# Reading a nanobody interface, one variant at a time

The target is an RdRp catalytic domain-containing protein from Chloroflexota, possibly just one domain of it.

Target sequence: MSDLLHYPPALRKQTIELSYEERTQLNSIIDLLIPSDEHFPPPSSLHLIDDFLEHLLPSPENPTNLMLNEKRLRTVLRDLNAAADGNFCKASTQKQQALLRHLERGDPALFQALWTLVNHTYYTHMATRHRLSLS

Starting nanobody, numbered sequentially along the chain: QVQLVETGGGLVQAGGSLRLSCATSGFIGNVLFAGWYRQAPGKERELVASIMGLGIIIYADSVKGRFTISRDNAKNTISLEMNSLKPDDTAVYYCNIKWGAVPGESNWGQGTQVTVSS

Every structure and binding change described here is computed by a prediction model, not measured.

## CDR1 and the flanks of CDR3

Problem: The binder's F33, in CDR1, rests against target F40 and Y123. Does F33R confer improved predicted recognition of the target?

Solution: No, predicted recognition worsens sharply. Arginine keeps both neighbours and adds a salt bridge to target D37 and hydrogen bonds to Y123 and the P35 backbone, but the pose shifts. The new polar contacts probably cannot replace a phenyl ring between aromatic partners. The starting design remains the current lead.

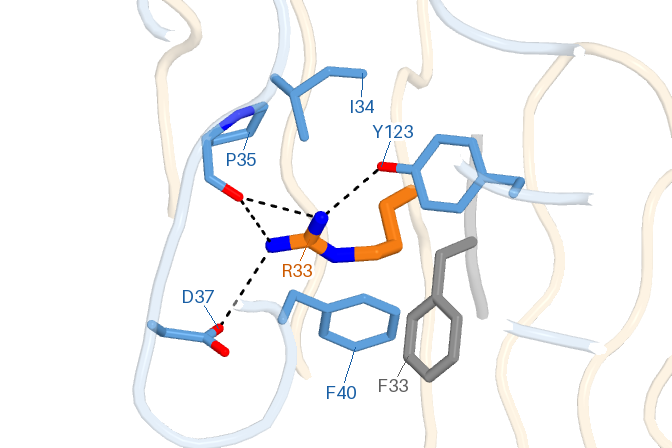
F33R beside target P35, D37, F40 and Y123, with the old side chain gray, the new one orange and target residues blue. The close-ups each come from a single predicted structure, whose polar contacts are dashed; the text counts only contacts that most of the models share.

Problem: In CDR3, binder S106 lies against target P35. Any predicted binding penalty from S106G?

Solution: Yes, a large one, and the model finds no convincing placement for the binder. Glycine removes the side chain and may leave the loop too flexible.

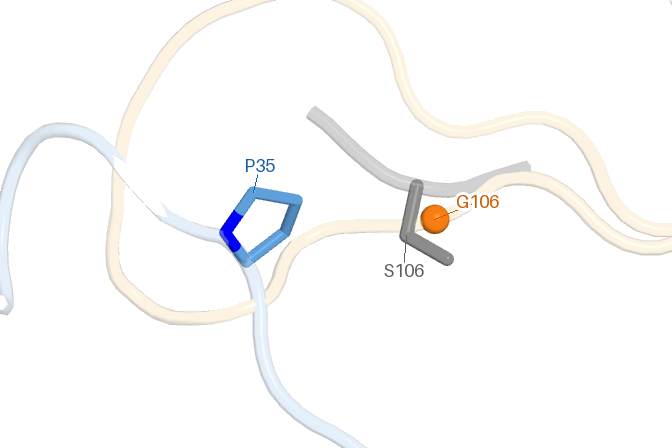
S106G near target P35, with the variant laid onto the earlier design's pose.

Problem: Binder G104, in CDR3, forms a backbone-to-backbone hydrogen bond with target L32. True or false: G104Y is predicted to weaken binding.

Solution: True, predicted binding weakens. Tyrosine touches target L32, I34 and P35, but the hydrogen bond disappears. Having no side chain may be what lets glycine bring the backbones together.

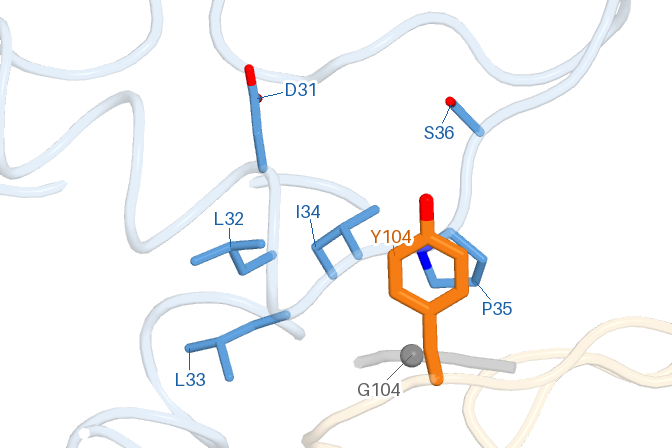
G104Y beside the target stretch from D31 to S36.

Problem: Binder N30, in CDR1, contacts target W115, while N96, in CDR3, only grazes target D37. Does N30D+N96Y improve predicted recognition?

Solution: No, it is predicted to worsen greatly. D30 has no stable partner, Y96 reaches target F40, and the pose shifts, separating binder F33 from F40. Tyrosine may displace that ring, although either substitution could be responsible.

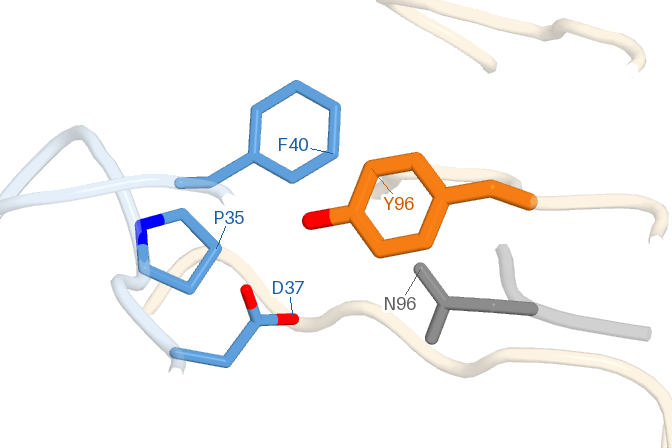
N96Y with target P35, D37 and F40.

Problem: Return to binder F33 and its partners, target F40 and Y123. Any predicted binding penalty from F33P?

Solution: Yes, a heavy one, with no reliable pose. Proline gives up the aromatic surface and constrains the backbone, and either could disrupt CDR1.

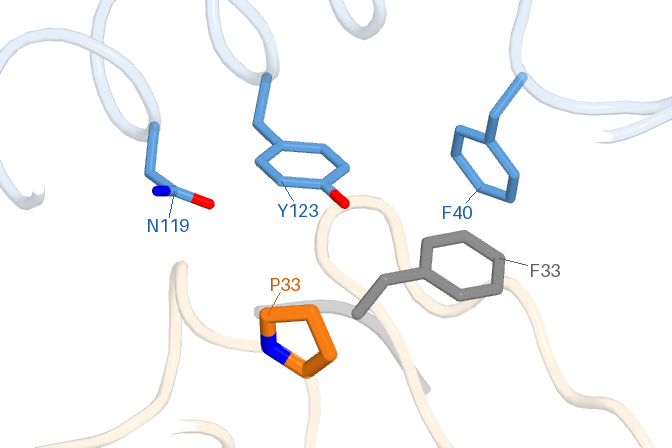
F33P with target F40, N119 and Y123.

## CDR2 and the aromatic patch

Problem: Binder I56, in CDR2, meets target A127, and P103, in CDR3, meets target Q97. True or false: I56L+P103F is predicted to weaken binding.

Solution: False; predicted binding barely shifts. F103 spreads across target L33, Q97, L100 and R101, while L56 only brushes A127 and binder M52 loses target F40 and Y123. Gains and losses may cancel, and the current lead stays.

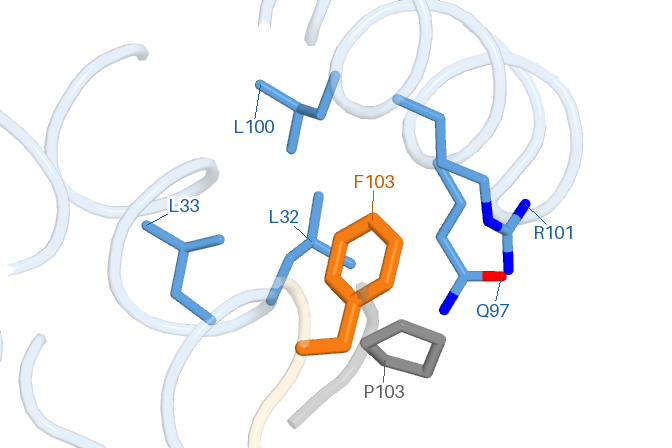
P103F among target L32, L33, Q97, L100 and R101.

Problem: Binder N96 makes only glancing contact with target D37. Does N96W improve predicted recognition?

Solution: No, predicted recognition worsens. Tryptophan reaches target F40 and Y123, but the pose shifts and binder F33 loses F40, as in the variant containing N96Y. A large ring here seems to compete for a surface already occupied.

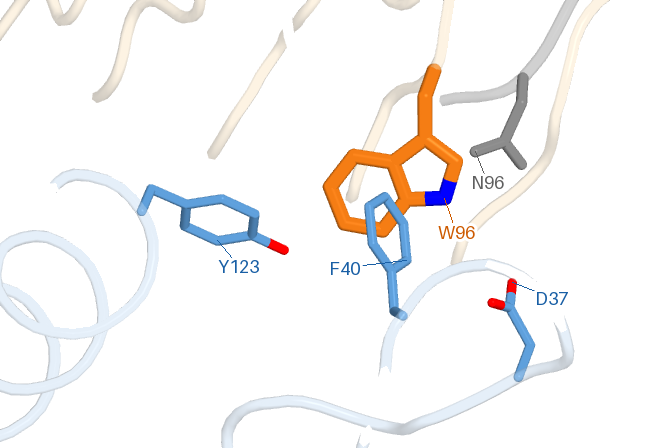
N96W with target D37, F40 and Y123.

Problem: Binder F33 sits against the rings of target F40 and Y123. Any predicted binding penalty from F33K?

Solution: Yes, a severe one, and the binder cannot be placed with confidence. Arginine, proline and lysine all fare badly here, suggesting that the aromatic ring they all lack is important.

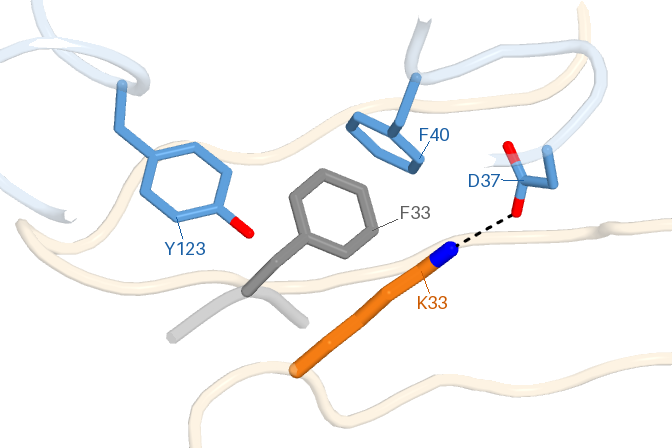
F33K with target D37, F40 and Y123.

Problem: Binder M52, in CDR2, touches target F40, Y123, M126, A127 and H130, and G104 hydrogen-bonds to target L32. True or false: M52L+G104L is predicted to weaken binding.

Solution: True, and by a wide margin, with no dependable modelled pose. Leucine may lack methionine's reach at 52 or obstruct the backbone approach at 104; the pair cannot tell us which.

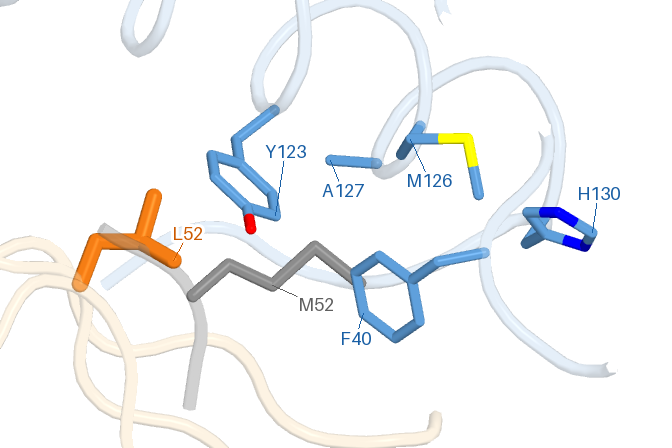
M52L with target F40, Y123, M126, A127 and H130.

## The CDR3 tip and neighbouring loops

Problem: Binder A101, in CDR3, only skims target L33 and W115. Does A101R improve predicted recognition?

Solution: Yes, predicted recognition improves, and this variant becomes the current lead. Arginine itself still only skims those residues, so its contacts do not explain the gain. The effect may be indirect: in the framework, binder Y37 gains a hydrogen bond to target D37, and binder L47 reaches target H39.

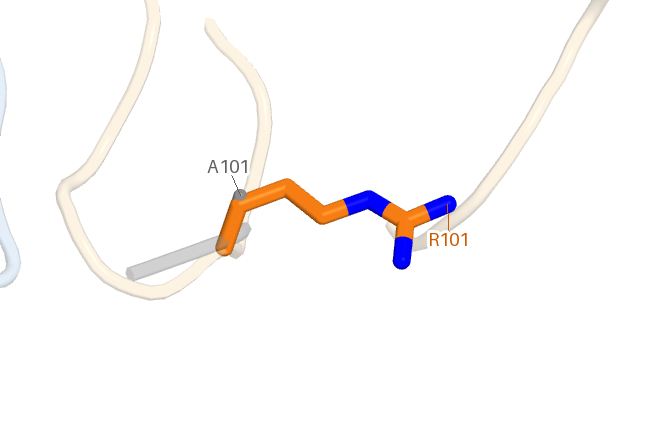
A101R, with no target residue close enough to be drawn.

Problem: Binder M52 spans the surface around target F40 and Y123. Binder V102, in CDR3, nestles among target Q97, L100, R101 and F111 and makes a backbone hydrogen bond with that R101. Any predicted binding penalty from M52I+V102I?

Solution: Yes, a penalty. I102 keeps valine's contacts and adds target E104, whereas I52 holds only Y123 and A127. The shorter, branched residue at 52 is the likelier cause, though it is not tested alone.

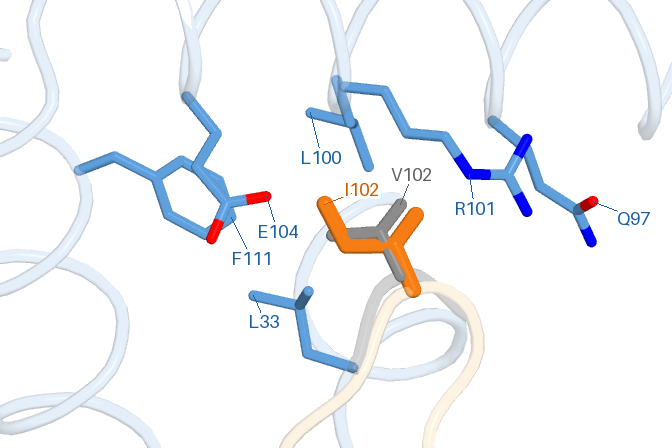
V102I among target L33, Q97, L100, R101, E104 and F111.

Problem: Binder I57, in CDR2, has no lasting contact with the target. True or false: I57P is predicted to weaken binding.

Solution: True, predicted binding becomes far weaker. Proline makes no steady contact either, and neighbouring I56 loses target A127. Removing a backbone NH and restricting the chain may distort CDR2, so even a residue without a partner can matter.

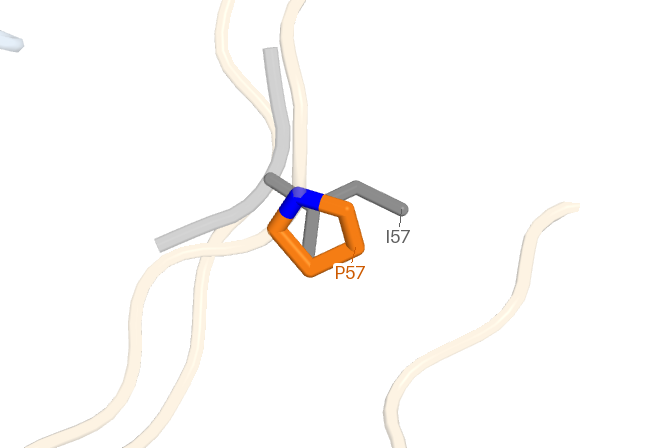
I57P, with no target residue near enough to be shown.

Problem: Binder Y59, in CDR2, has no steady partner, and V102 sits among target Q97, L100, R101 and F111. Does Y59F+V102L improve predicted recognition?

Solution: No, predicted recognition declines. F59 just grazes target L134. L102 gains target L33 but loses Q97, as does binder P103. Leucine's different branching may seat the loop less well, though the lost hydroxyl at 59 could also contribute.

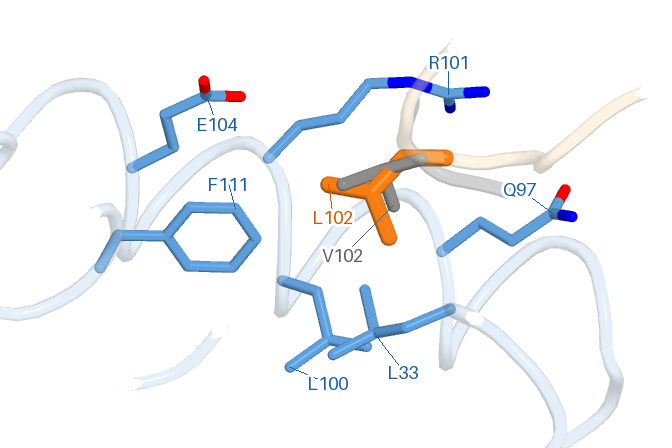
V102L among target L33, Q97, L100, R101, E104 and F111.

Problem: In the current lead's CDR1, N30 has no steady contact, while L32 lies against target W115, N119 and Y123. Any predicted binding penalty from N30S+L32V?

Solution: Yes, there is a penalty. S30 remains unengaged and V32 keeps the same partners, while binder Y37 loses its packing against target D37. The smaller valine may fill its space less snugly, but the contacts offer no clear explanation.

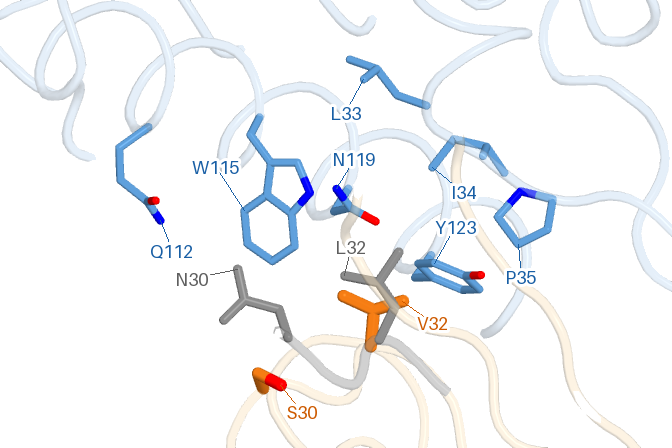
N30S+L32V with nearby target residues, including W115, N119 and Y123.

Problem: The binder's R101 lightly touches target L33 and W115, and its V102 occupies the pocket of target Q97, L100, R101 and F111. True or false: R101K+V102I is predicted to weaken binding.

Solution: False, predicted binding strengthens, and this variant becomes the current lead. K101 forms a salt bridge with target E104, hydrogen-bonds to Q112 and lies against W115. I102 adds contact with E104, and binder N30 regains W115. Lysine's compact charged tip and isoleucine's extra carbon plausibly both suit this site, but their shares cannot be separated.

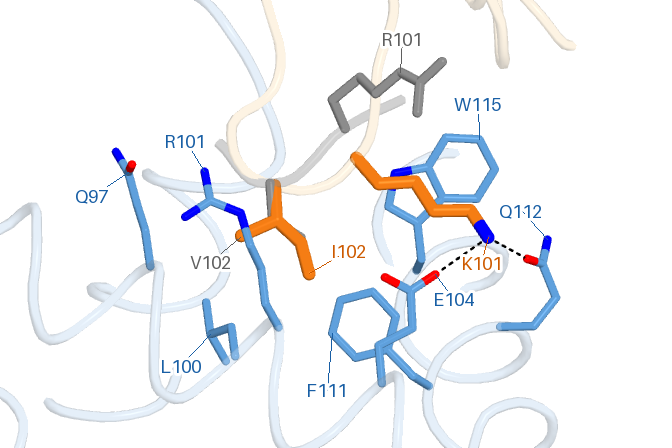
R101K+V102I with target Q97, L100, R101, E104, F111, Q112 and W115.

## The end of CDR2

Problem: Binder I58 leans on target R131. Does I58Q improve predicted recognition?

Solution: No, predicted recognition worsens. Glutamine touches target A127 and hydrogen-bonds to its backbone, but leaves R131, and binder Y37 loses its hold on target D37. A nonpolar side chain probably suits the hydrocarbon stretch of R131 better.

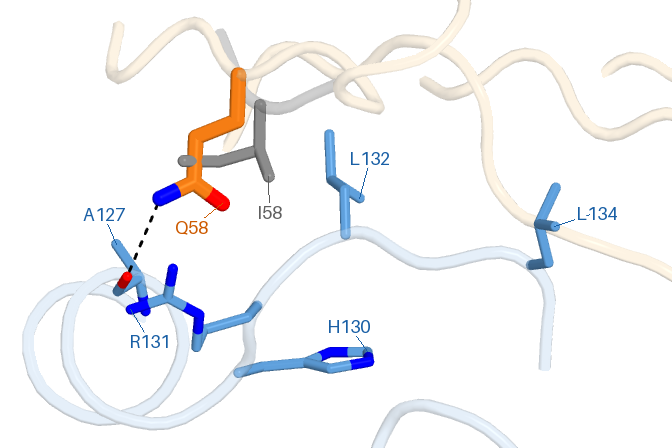
I58Q with target A127, H130, R131, L132 and L134.

Problem: Binder I58 contacts target R131, and Y59 now brushes target L134. Any predicted binding penalty from I58T+Y59N?

Solution: Yes, a penalty, so the current lead stays. T58 only grazes target A127, H130 and R131, and N59 has no stable contact. Farther away, binder K101 loses its bonds to target E104 and Q112. This fits a preference for a nonpolar residue at 58, although Y59N may share the blame.

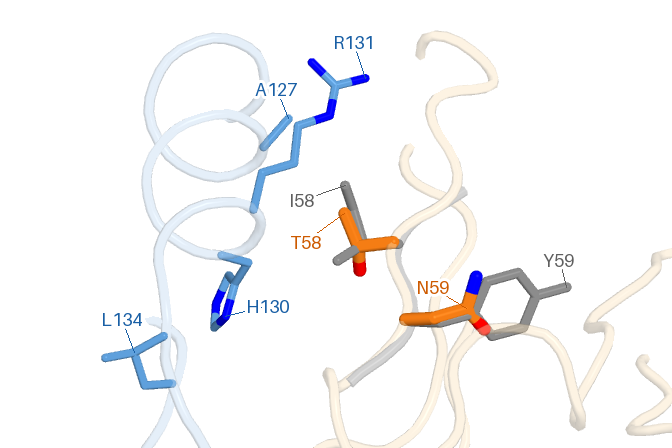
I58T+Y59N with target A127, H130, R131 and L134.

## The whole interface

The best design differs from the start by A101K+V102I, reached through A101R and then R101K+V102I. It is predicted to bind far better than the start, with a confidently modelled interface.

Final sequence: QVQLVETGGGLVQAGGSLRLSCATSGFIGNVLFAGWYRQAPGKERELVASIMGLGIIIYADSVKGRFTISRDNAKNTISLEMNSLKPDDTAVYYCNIKWGKIPGESNWGQGTQVTVSS

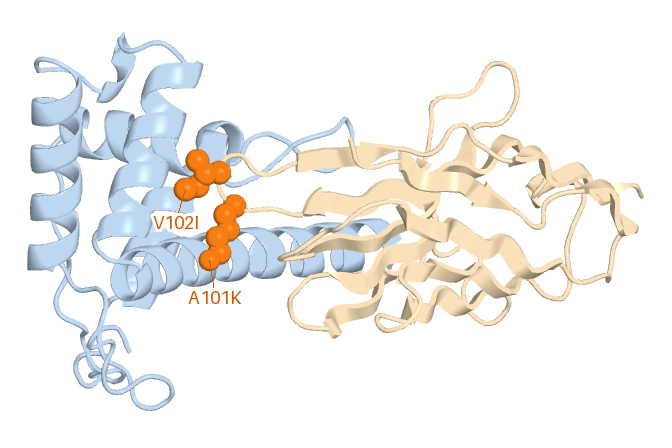
The final complex, with the target pale blue, the binder pale orange and the side chains that differ from the start as orange spheres.

At the CDR3 tip, the predictions favor a long, positively charged residue at binder position 101, with the best design using lysine to reach target E104, Q112 and W115. Beside it they favor isoleucine at 102, in the pocket around target L100 and F111, though its support comes only from the pairing with lysine. Glycine at 104 preserves the backbone bond to target L32, and serine at 106 is preferred to glycine.

Around target F40 and Y123, the predictions favor aromatic F33 and, less certainly, flexible M52 and leucine at binder position 32. Nonpolar I58 suits target R131. Binder K98 and R45 form salt bridges to target D37 and E38, and binder Y37 hydrogen-bonds to D37, although none of these three is varied.

The predictions argue against positive charge or proline at 33, large rings at 96, bulk at 104, proline at 57 and polar replacements at 58. They favor keeping the aromatic packing and backbone bonds intact, since new contacts that disturb them tend to come with weaker modelled binding.